# Mutating a minibinder against a bacterial acyltransferase

A phenylalanine on a β-strand marks this site on a bacterial acyltransferase. It shares the surface with methionine, isoleucine and leucine side chains, some polar and charged residues, and stretches of loop backbone. The binder is a three-helix protein of 66 residues.

Target sequence: MPFKRAMLRQCGKKVIIGKGSDLTYHNITLGNHVSIGKNAMFMCTRAQIKVGDHVMFGPHVFMITGGHRTDVVGRYMDSVGNGEKLPENDKDIVIEGDNWIGANSIILKGVTIGKGAVVAAGAVVTKDVPPYSIVGGVPARVVKMRLSDEDITSHEKILHF

Starting binder: GRLSDEELEDFIGVGQDMRRKLHQVQDAGESTPEQRAQIARSHAEVFRVFPSLPQDQKDEFIERIQ

A model of the two together, with the target as the first chain:
């Protein structure tokens, strides 16, 4: 994967990009210890995807930073060009680190996946995911916390996280 | 494999429709069973077809559904 890693905006150590994955490389930052499963599609032509350290993506994860205007009266949505977008139509996705992003999940524009959070397989993440939460469903909602407050404190102290 | 012009246009349509449904769910903060089924079908179709496309057709798809 040296060619794929060289195309990234930034790439840390111990990074694996699964076979068949298609990424908008120049707008993606990957930290250390990141594994991206097979056939990932990270689409970020006009915004960035920023991935921290120790992140595992399952296969078939879809991320997209773009959106369309839905507010233009008198024009079909597909006739409104990319140059006419508002700032909210292209927004960064941030994945803060120590995350498991489940197979077949979808992450939409402007979402931050908080440190330590888990996204269940098949989830459609439409809003920020709180740190150390486990989210699932369409749209994704918090199902439970991964760790207790006491365990979070210990976890972060031990790892200097 | 390489799609004909008609096949590529149909495939782009699948991606654009999926994008619209995802945007609708994001804006509404909820989904119906019908929306979930449509998203699942489109997601499966995109991930079935896209990886085998030649790069020029991948690029066109990405440009038109982003």
């Amino acid at each position: 994967m040296p060619f794929k890693r060289a195309m990234l905006r930034q790439c840390g150590k111990k990074v694996i990009i699964g076979k068949g994955s298609d990424l908008t490389y120049h707008n993606i930052t990957l930290g250390n210890h990141v594994s991206i499963g097979k056939n990932a599609m990270f689409m970020c032509t006009r915004a960035q995807i920023k991935v921290g350290d120790h992140v595992m993506f399952g296969p078939h994860v879809f991320m997209i930073t773009g959106g369309h205007r839905t507010d233009v009266v008198g024009r079909y949505m597909d006739s409104v060009g990319n140059g006419e977008k508002l700032p909210e139509n292209d927004k960064d996705i941030v994945i803060e680190g120590d995350n498991w992003i489940g197979a077949n999940s979808i992450i939409l524009k402007g979402v931050t996946i908080g440190k330590g959070a888990v996204v269940a397989a098949g989830a459609v993440v439409t809003k920020d995911v709180p740190p150390y939460s486990i989210v699932g469903g369409v749209p994704a909602r918090v199902v439970k916390m991964r760790l207790s407050d006491e365990d979070i404190t210990s976890h972060e102290k031990i790892l200097h996280f | 494999g390489r799609l004909s012009d008609e096949e590529l246009e149909d495939f782009i349509g699948v991606g654009q429709d999926m994008r619209r449904k995802l945007h609708q769910v994001q804006d509404a903060g909820e989904s119906t069973p019908e929306q979930r089924a449509q998203i699942a079908r489109s997601h499966a179709e995109v991930f079935r077809v896209f990886p085998s496309l030649p790069q020029d057709q991948k690029d066109e798809f990405i440009e038109r559904i982003q």

All structures and binding effects described here come from computational prediction, and none has been measured.

In the starting model, binder helix 1 lies against target F62, I64, I106 and L108. Helix 2 runs past target V138, H60 and M41, and helix 3 reaches target D22, M43 and T45. Each trial mutates the best design so far, called the reference, and is compared with it. Mutations always refer to the binder.

## 1. I62→L

The predicted interaction between the target and the I62→L variant suffers. Isoleucine at this helix 3 position rests against target M43, and leucine does the same. Elsewhere, binder H23 gains a hydrogen bond to the backbone of target G66. These contacts do not explain the decline, though the different branching of leucine may fit the methionine less well. The starting design remains the reference.

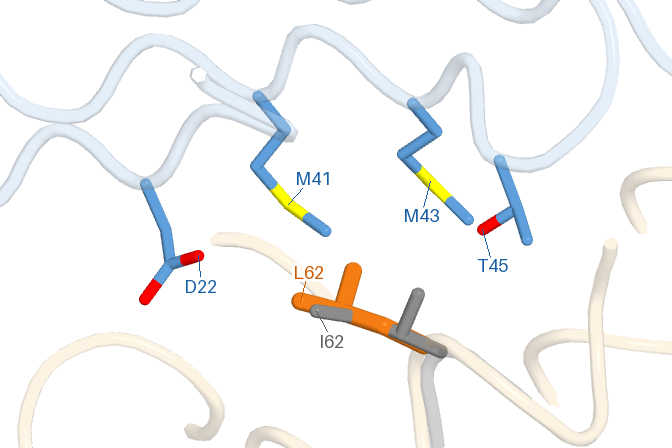
Binder I62→L, with the old side chain in gray, the new one in orange, and target D22, M41, M43 and T45 in blue. Each close-up shows one of several predicted models, with close polar atoms joined by dashes; the text follows the consensus of the predictions, so the two can differ.

## 2. F50→K

Introduced into this binder, F50→K is a large improvement for predicted binding. The phenylalanine on helix 2 lies against target D22 and M41 but has no charge to offer the aspartate. Lysine keeps those contacts, forms a salt bridge with D22 and donates a hydrogen bond to the backbone of target G20. On helix 1, H23 gains a hydrogen bond to the target G66 backbone, while R19 loses touch with target G67.

Lysine probably suits this mixed patch because its hydrocarbon stem can cover the methionine while its charged tip reaches the acid. F50→K is carried forward in the new reference.

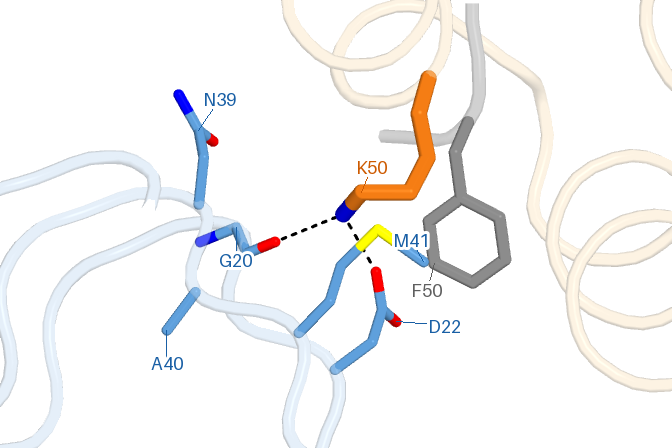
Binder F50→K beside target G20, D22, N39 and M41.

## 3. F47→D

In the predictions, F47→D appears to compromise binding severely. The ring of F47 on helix 2 nestles among target N39, M41, H60 and F62. With aspartate there, the binder cannot be placed reliably, so no new contacts can be described. A short, charged side chain would presumably leave this broad patch uncovered and be costly to bury. The reference keeps F47.

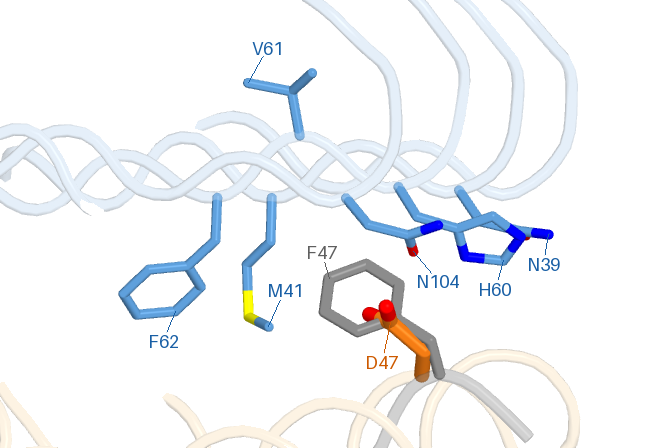
Binder F47→D among target N39, M41, H60 and F62.

## 4. R19→V and H43→I

With R19→V and H43→I, the binder is predicted to hold the target less firmly. On helix 1, R19 touches target I64 and H68 and hydrogen-bonds to the latter, whereas valine reaches only I64. On helix 2, H43 hydrogen-bonds to the backbone of target H60 and leans on target N104 and I106, whereas isoleucine retains only I106.

Other contacts shift too. Binder R20, H23 and V46 pick up target M77, K109 and M41, respectively, while H23 loses its bond to target G66 and F47 leaves target N39. Both mutations remove polar interactions, and this trial cannot divide the cost between them. The pair is set aside.

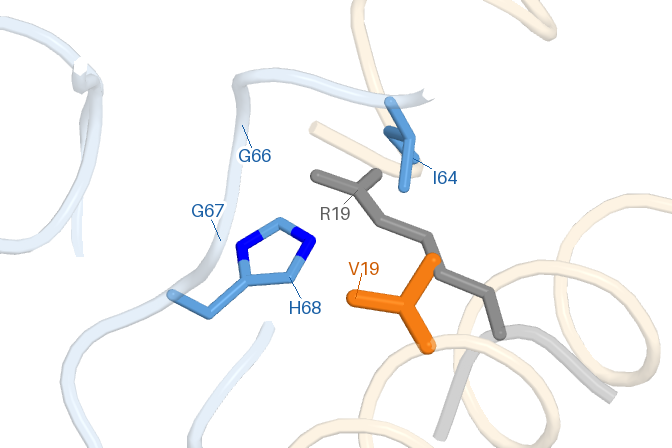
Binder R19→V near target I64, G66, G67 and H68.

## 5. L22→E

The modelled interaction between the target and the L22→E variant suffers badly. L22 projects from helix 1 into a hydrophobic cluster formed by target F62, I106, L108 and V124. The glutamate variant has no dependable bound arrangement. A likely reason is that a carboxylate would have to shed its water here without finding a polar side chain to pair with. L22 stays.

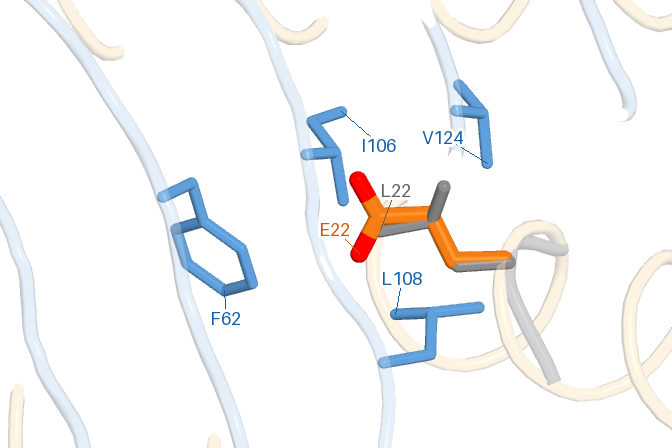
Binder L22→E, overlaid on the reference pose, with target F62, I106, L108 and V124.

## 6. L22→M and F47→A

Introduced together, L22→M and F47→A are a major setback for predicted binding. Where this variant sits on the target is uncertain. Methionine remains hydrophobic but is more flexible than the leucine that fits against target I106 and L108. Alanine removes the ring that covers target M41 and F62.

Loss of that ring would fit both this result and trial 3, but neither mutation is tested alone, so the methionine may contribute as well. Neither is kept.

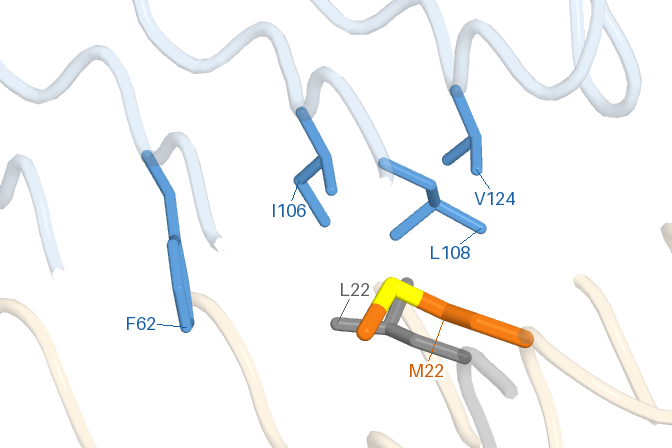
Binder L22→M beside target F62, I106, L108 and V124.

## 7. S31→W and H43→Y

As computed, the combination of S31→W and H43→Y appears to weaken binding greatly. S31, in the loop after helix 1, touches target V138 and hydrogen-bonds to its backbone. Binder H43 likewise bonds to the backbone of target H60. The variant yields no trustworthy model of the complex.

Both replacements add bulk where the binder approaches the target's main chain, so crowding and lost hydrogen bonds are plausible at either position. The reference is unchanged.

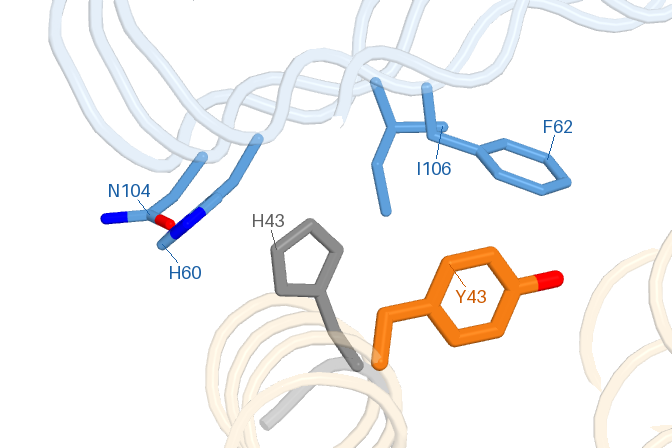
Binder H43→Y, overlaid on the reference pose, with target H60, F62, N104 and I106.

## 8. I65→F

With I65→F, the binder is expected to hold the target far less firmly. I65, near the end of helix 3, sits against target M43, and the phenylalanine variant finds no convincing placement. Since both side chains are hydrophobic, size or shape is the likelier cause: a rigid ring may not fit the space that isoleucine occupies. I65 is retained.

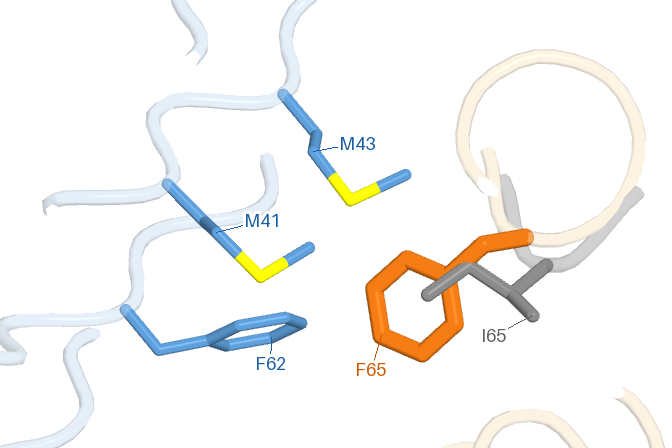
Binder I65→F, overlaid on the reference pose, with target M41, M43 and F62.

## 9. K58→R

The predicted interaction between the target and the K58→R variant benefits. In the reference, K58 on helix 3 simply touches target D22. Arginine forms a salt bridge with that aspartate, contacts target G20 and hydrogen-bonds to its backbone.

The longer reach and broad guanidinium group of arginine probably let it engage the acid and the backbone together, alongside binder K50. The new reference carries F50→K and K58→R.

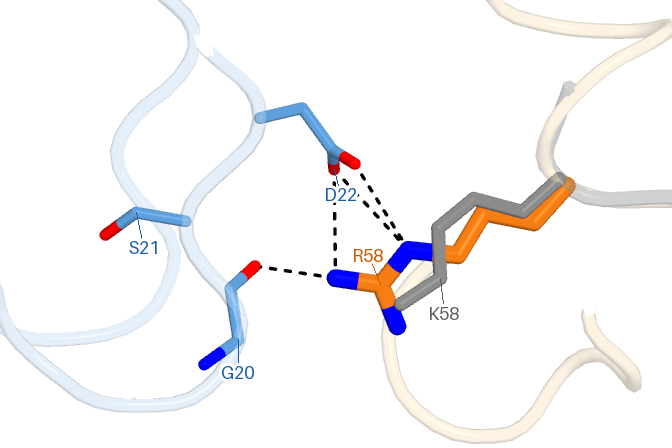
Binder K58→R next to target G20, S21 and D22.

## 10. Q26→L

Introduced into this binder, Q26→L is a large setback for modelled binding. Q26 on helix 1 lies against target L108 and T126 and hydrogen-bonds to the backbone of target K109 and T126. Leucine keeps only a nonpolar contact with T126. Binder V25 gains target V138, but R19 and H23 lose contacts along the target loop from G66 to H68.

The glutamine amide seems to be an anchor that a hydrocarbon side chain cannot replace. The reference keeps Q26.

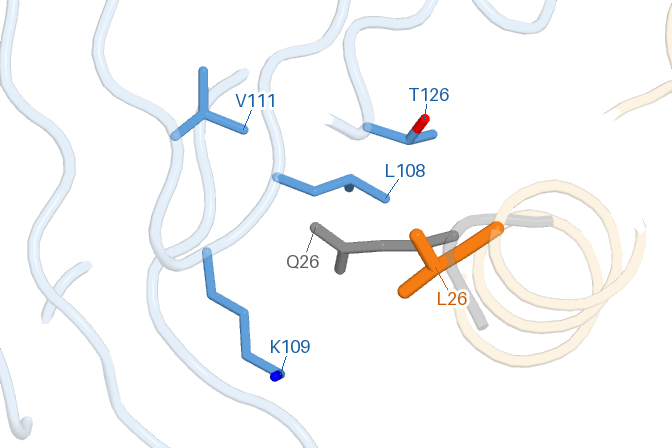
Binder Q26→L with target L108, K109, V111 and T126.

## 11. E30→W

By the calculations, E30→W appears to compromise binding heavily. E30, in the loop between helices 1 and 2, only grazes target P139, and tryptophan adds no firmer contact despite its size. Farther away, binder H23 stops touching target G67, and R58 no longer rests against target G20. These small shifts do not account for so large a drop. The mutation is dropped.

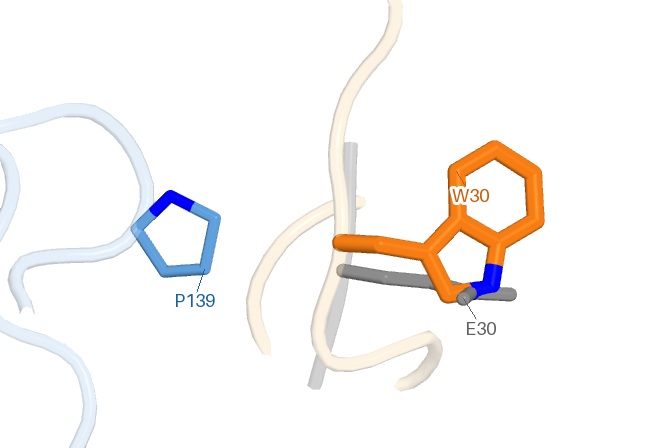
Binder E30→W near target P139.

## 12. K50→A

With K50→A, the binder is predicted to grip the target less firmly. Alanine gives up the salt bridge to target D22 and the hydrogen bond to target G20, and it scarcely reaches target M41. Binder V46 now touches M41 and R58 settles against D22, while R19 loses a hydrogen bond to the target G66 backbone.

This suggests that the gain in trial 2 comes at least partly from lysine's own interactions, beyond any relief from removing the ring. K50 stays.

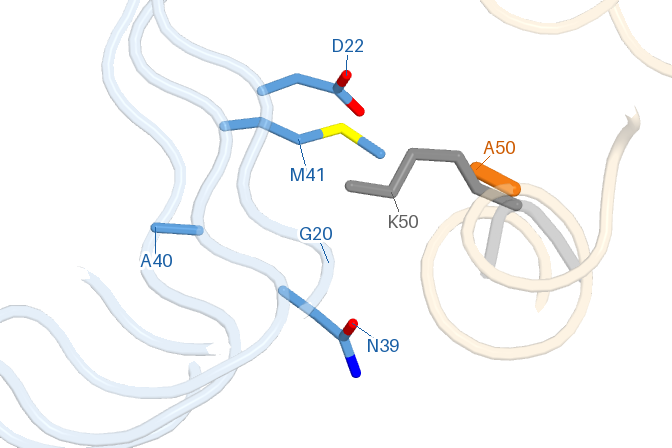
Binder K50→A beside target G20, D22, N39 and M41.

## 13. H43→R and R58→K

The computed interaction between the target and the variant carrying H43→R and R58→K suffers greatly. Arginine at position 43 still touches target N104 and I106, but its backbone hydrogen bond goes to N104 in place of target H60. Lysine at position 58 only brushes target D22, without the salt bridge or the bond to target G20. Binder H23 and F47 also lose target G67 and N39, respectively.

Undoing trial 9 probably explains some of the loss, while the share due to H43→R is not isolated. The reference keeps H43 and R58.

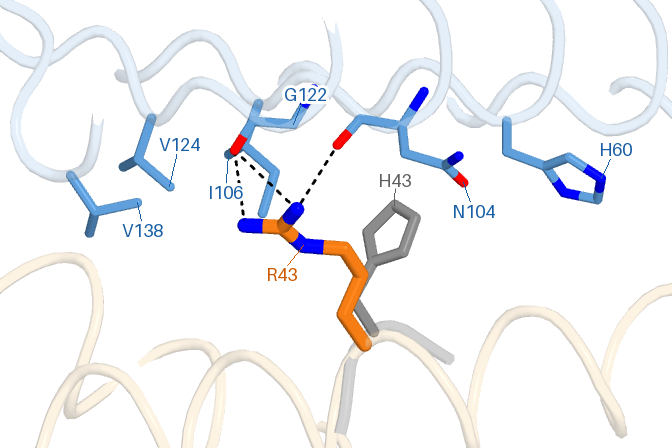
Binder H43→R among target H60, N104, I106 and V124.

## 14. P51→T

Introduced into this binder, P51→T is a setback for predicted binding. Proline and threonine both touch target N39 from helix 2, so the contacts offer no explanation. Proline's constrained backbone may help shape the helix next to binder K50, but that is conjecture. P51 is retained.

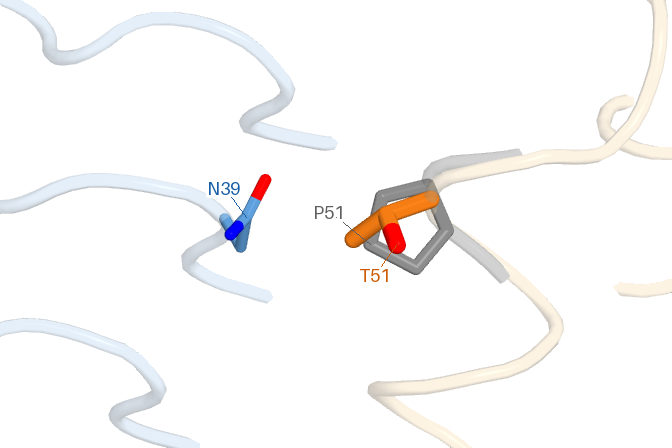
Binder P51→T next to target N39.

## 15. Q26→M

In the models, Q26→M appears to weaken binding sharply. Methionine lies against target L108, K109 and T126, covering much the same surface as glutamine, but it makes none of the hydrogen bonds to the target backbone. Together with the leucine in trial 10, this points to the amide as the important feature, with nonpolar contact a poor substitute. Q26 stays.

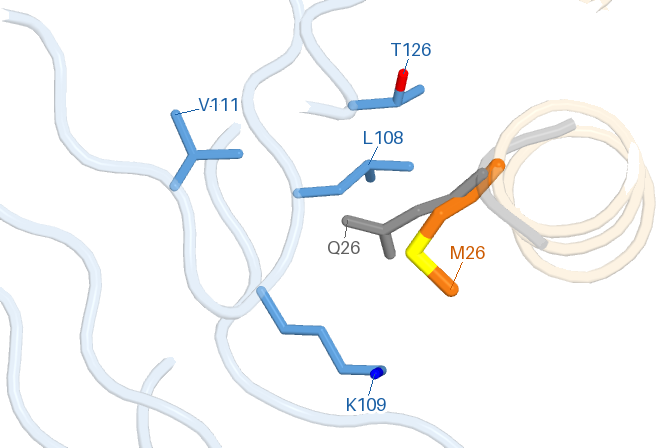
Binder Q26→M with target L108, K109, V111 and T126.

## 16. E7→Q and R19→V

With E7→Q and R19→V, the binder is predicted to hold the target more firmly. Position 7 on helix 1 makes no lasting target contact as either residue. R19 touches target I64 and H68 and hydrogen-bonds to H68 and the G66 backbone, but it also brings a positive charge close to target K85. Valine keeps just the I64 contact. Binder R58 rests less closely on target G20 while keeping its hydrogen bond.

Relief of charge repulsion may outweigh the lost bonds, or removing the charge at position 7 may help indirectly, so neither mutation can take sole credit. R19→V also occurs in the weaker variant of trial 4, which casts suspicion on H43→I there, although the backgrounds differ. Both mutations are carried forward.

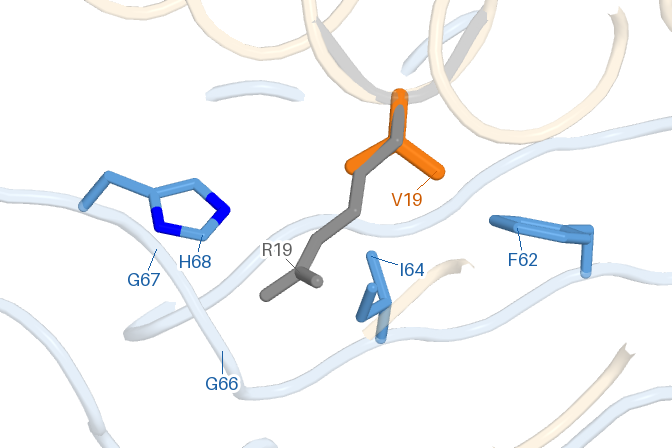
Binder R19→V near target F62, I64, G66 and H68.

## The resulting design

The best design overall is the trial 16 variant, which carries E7→Q, R19→V, F50→K and K58→R. Its predicted binding is far better than that of the start, and its interface is modelled with confidence.

Final binder: GRLSDEQLEDFIGVGQDMVRKLHQVQDAGESTPEQRAQIARSHAEVFRVKPSLPQDQRDEFIERIQ

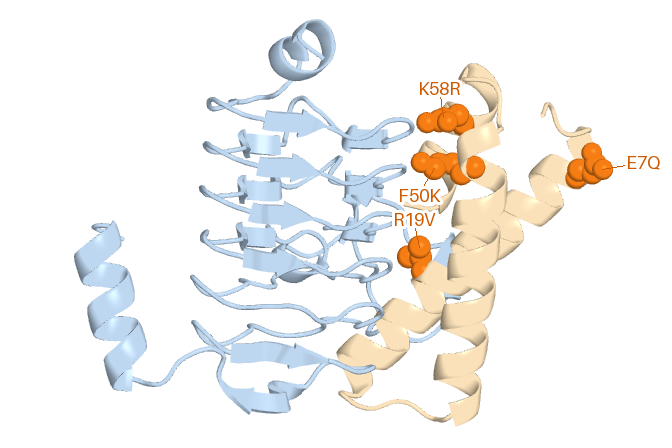
The whole final complex, with the target in pale blue, the binder in pale orange and the side chains that differ from the start as orange spheres.

## What the target wants from a binder

The predictions favor positive side chains facing target D22, long enough to reach the G20 backbone as well. Lysine at binder position 50 and arginine at 58 each have support from a single mutation.

They also favor a well-fitted hydrophobic core, with binder L22 against target I106, L108 and V124, and the ring of F47 over target M41 and F62. Beside target M43, isoleucine is preferred to leucine at binder position 62 and to phenylalanine at 65.

Along the target's loops, the favored side chains hydrogen-bond to backbone. Binder Q26 is the clearest case, while the evidence for H43 and S31 comes only from paired mutations. Proline is preferred to threonine at 51, and valine at 19 does well when accompanied by Q7.

The changes to avoid, according to the models, are acids at binder positions 22 and 47, hydrophobic replacements for Q26, loss of the charge at 50, and tryptophan at loop position 30.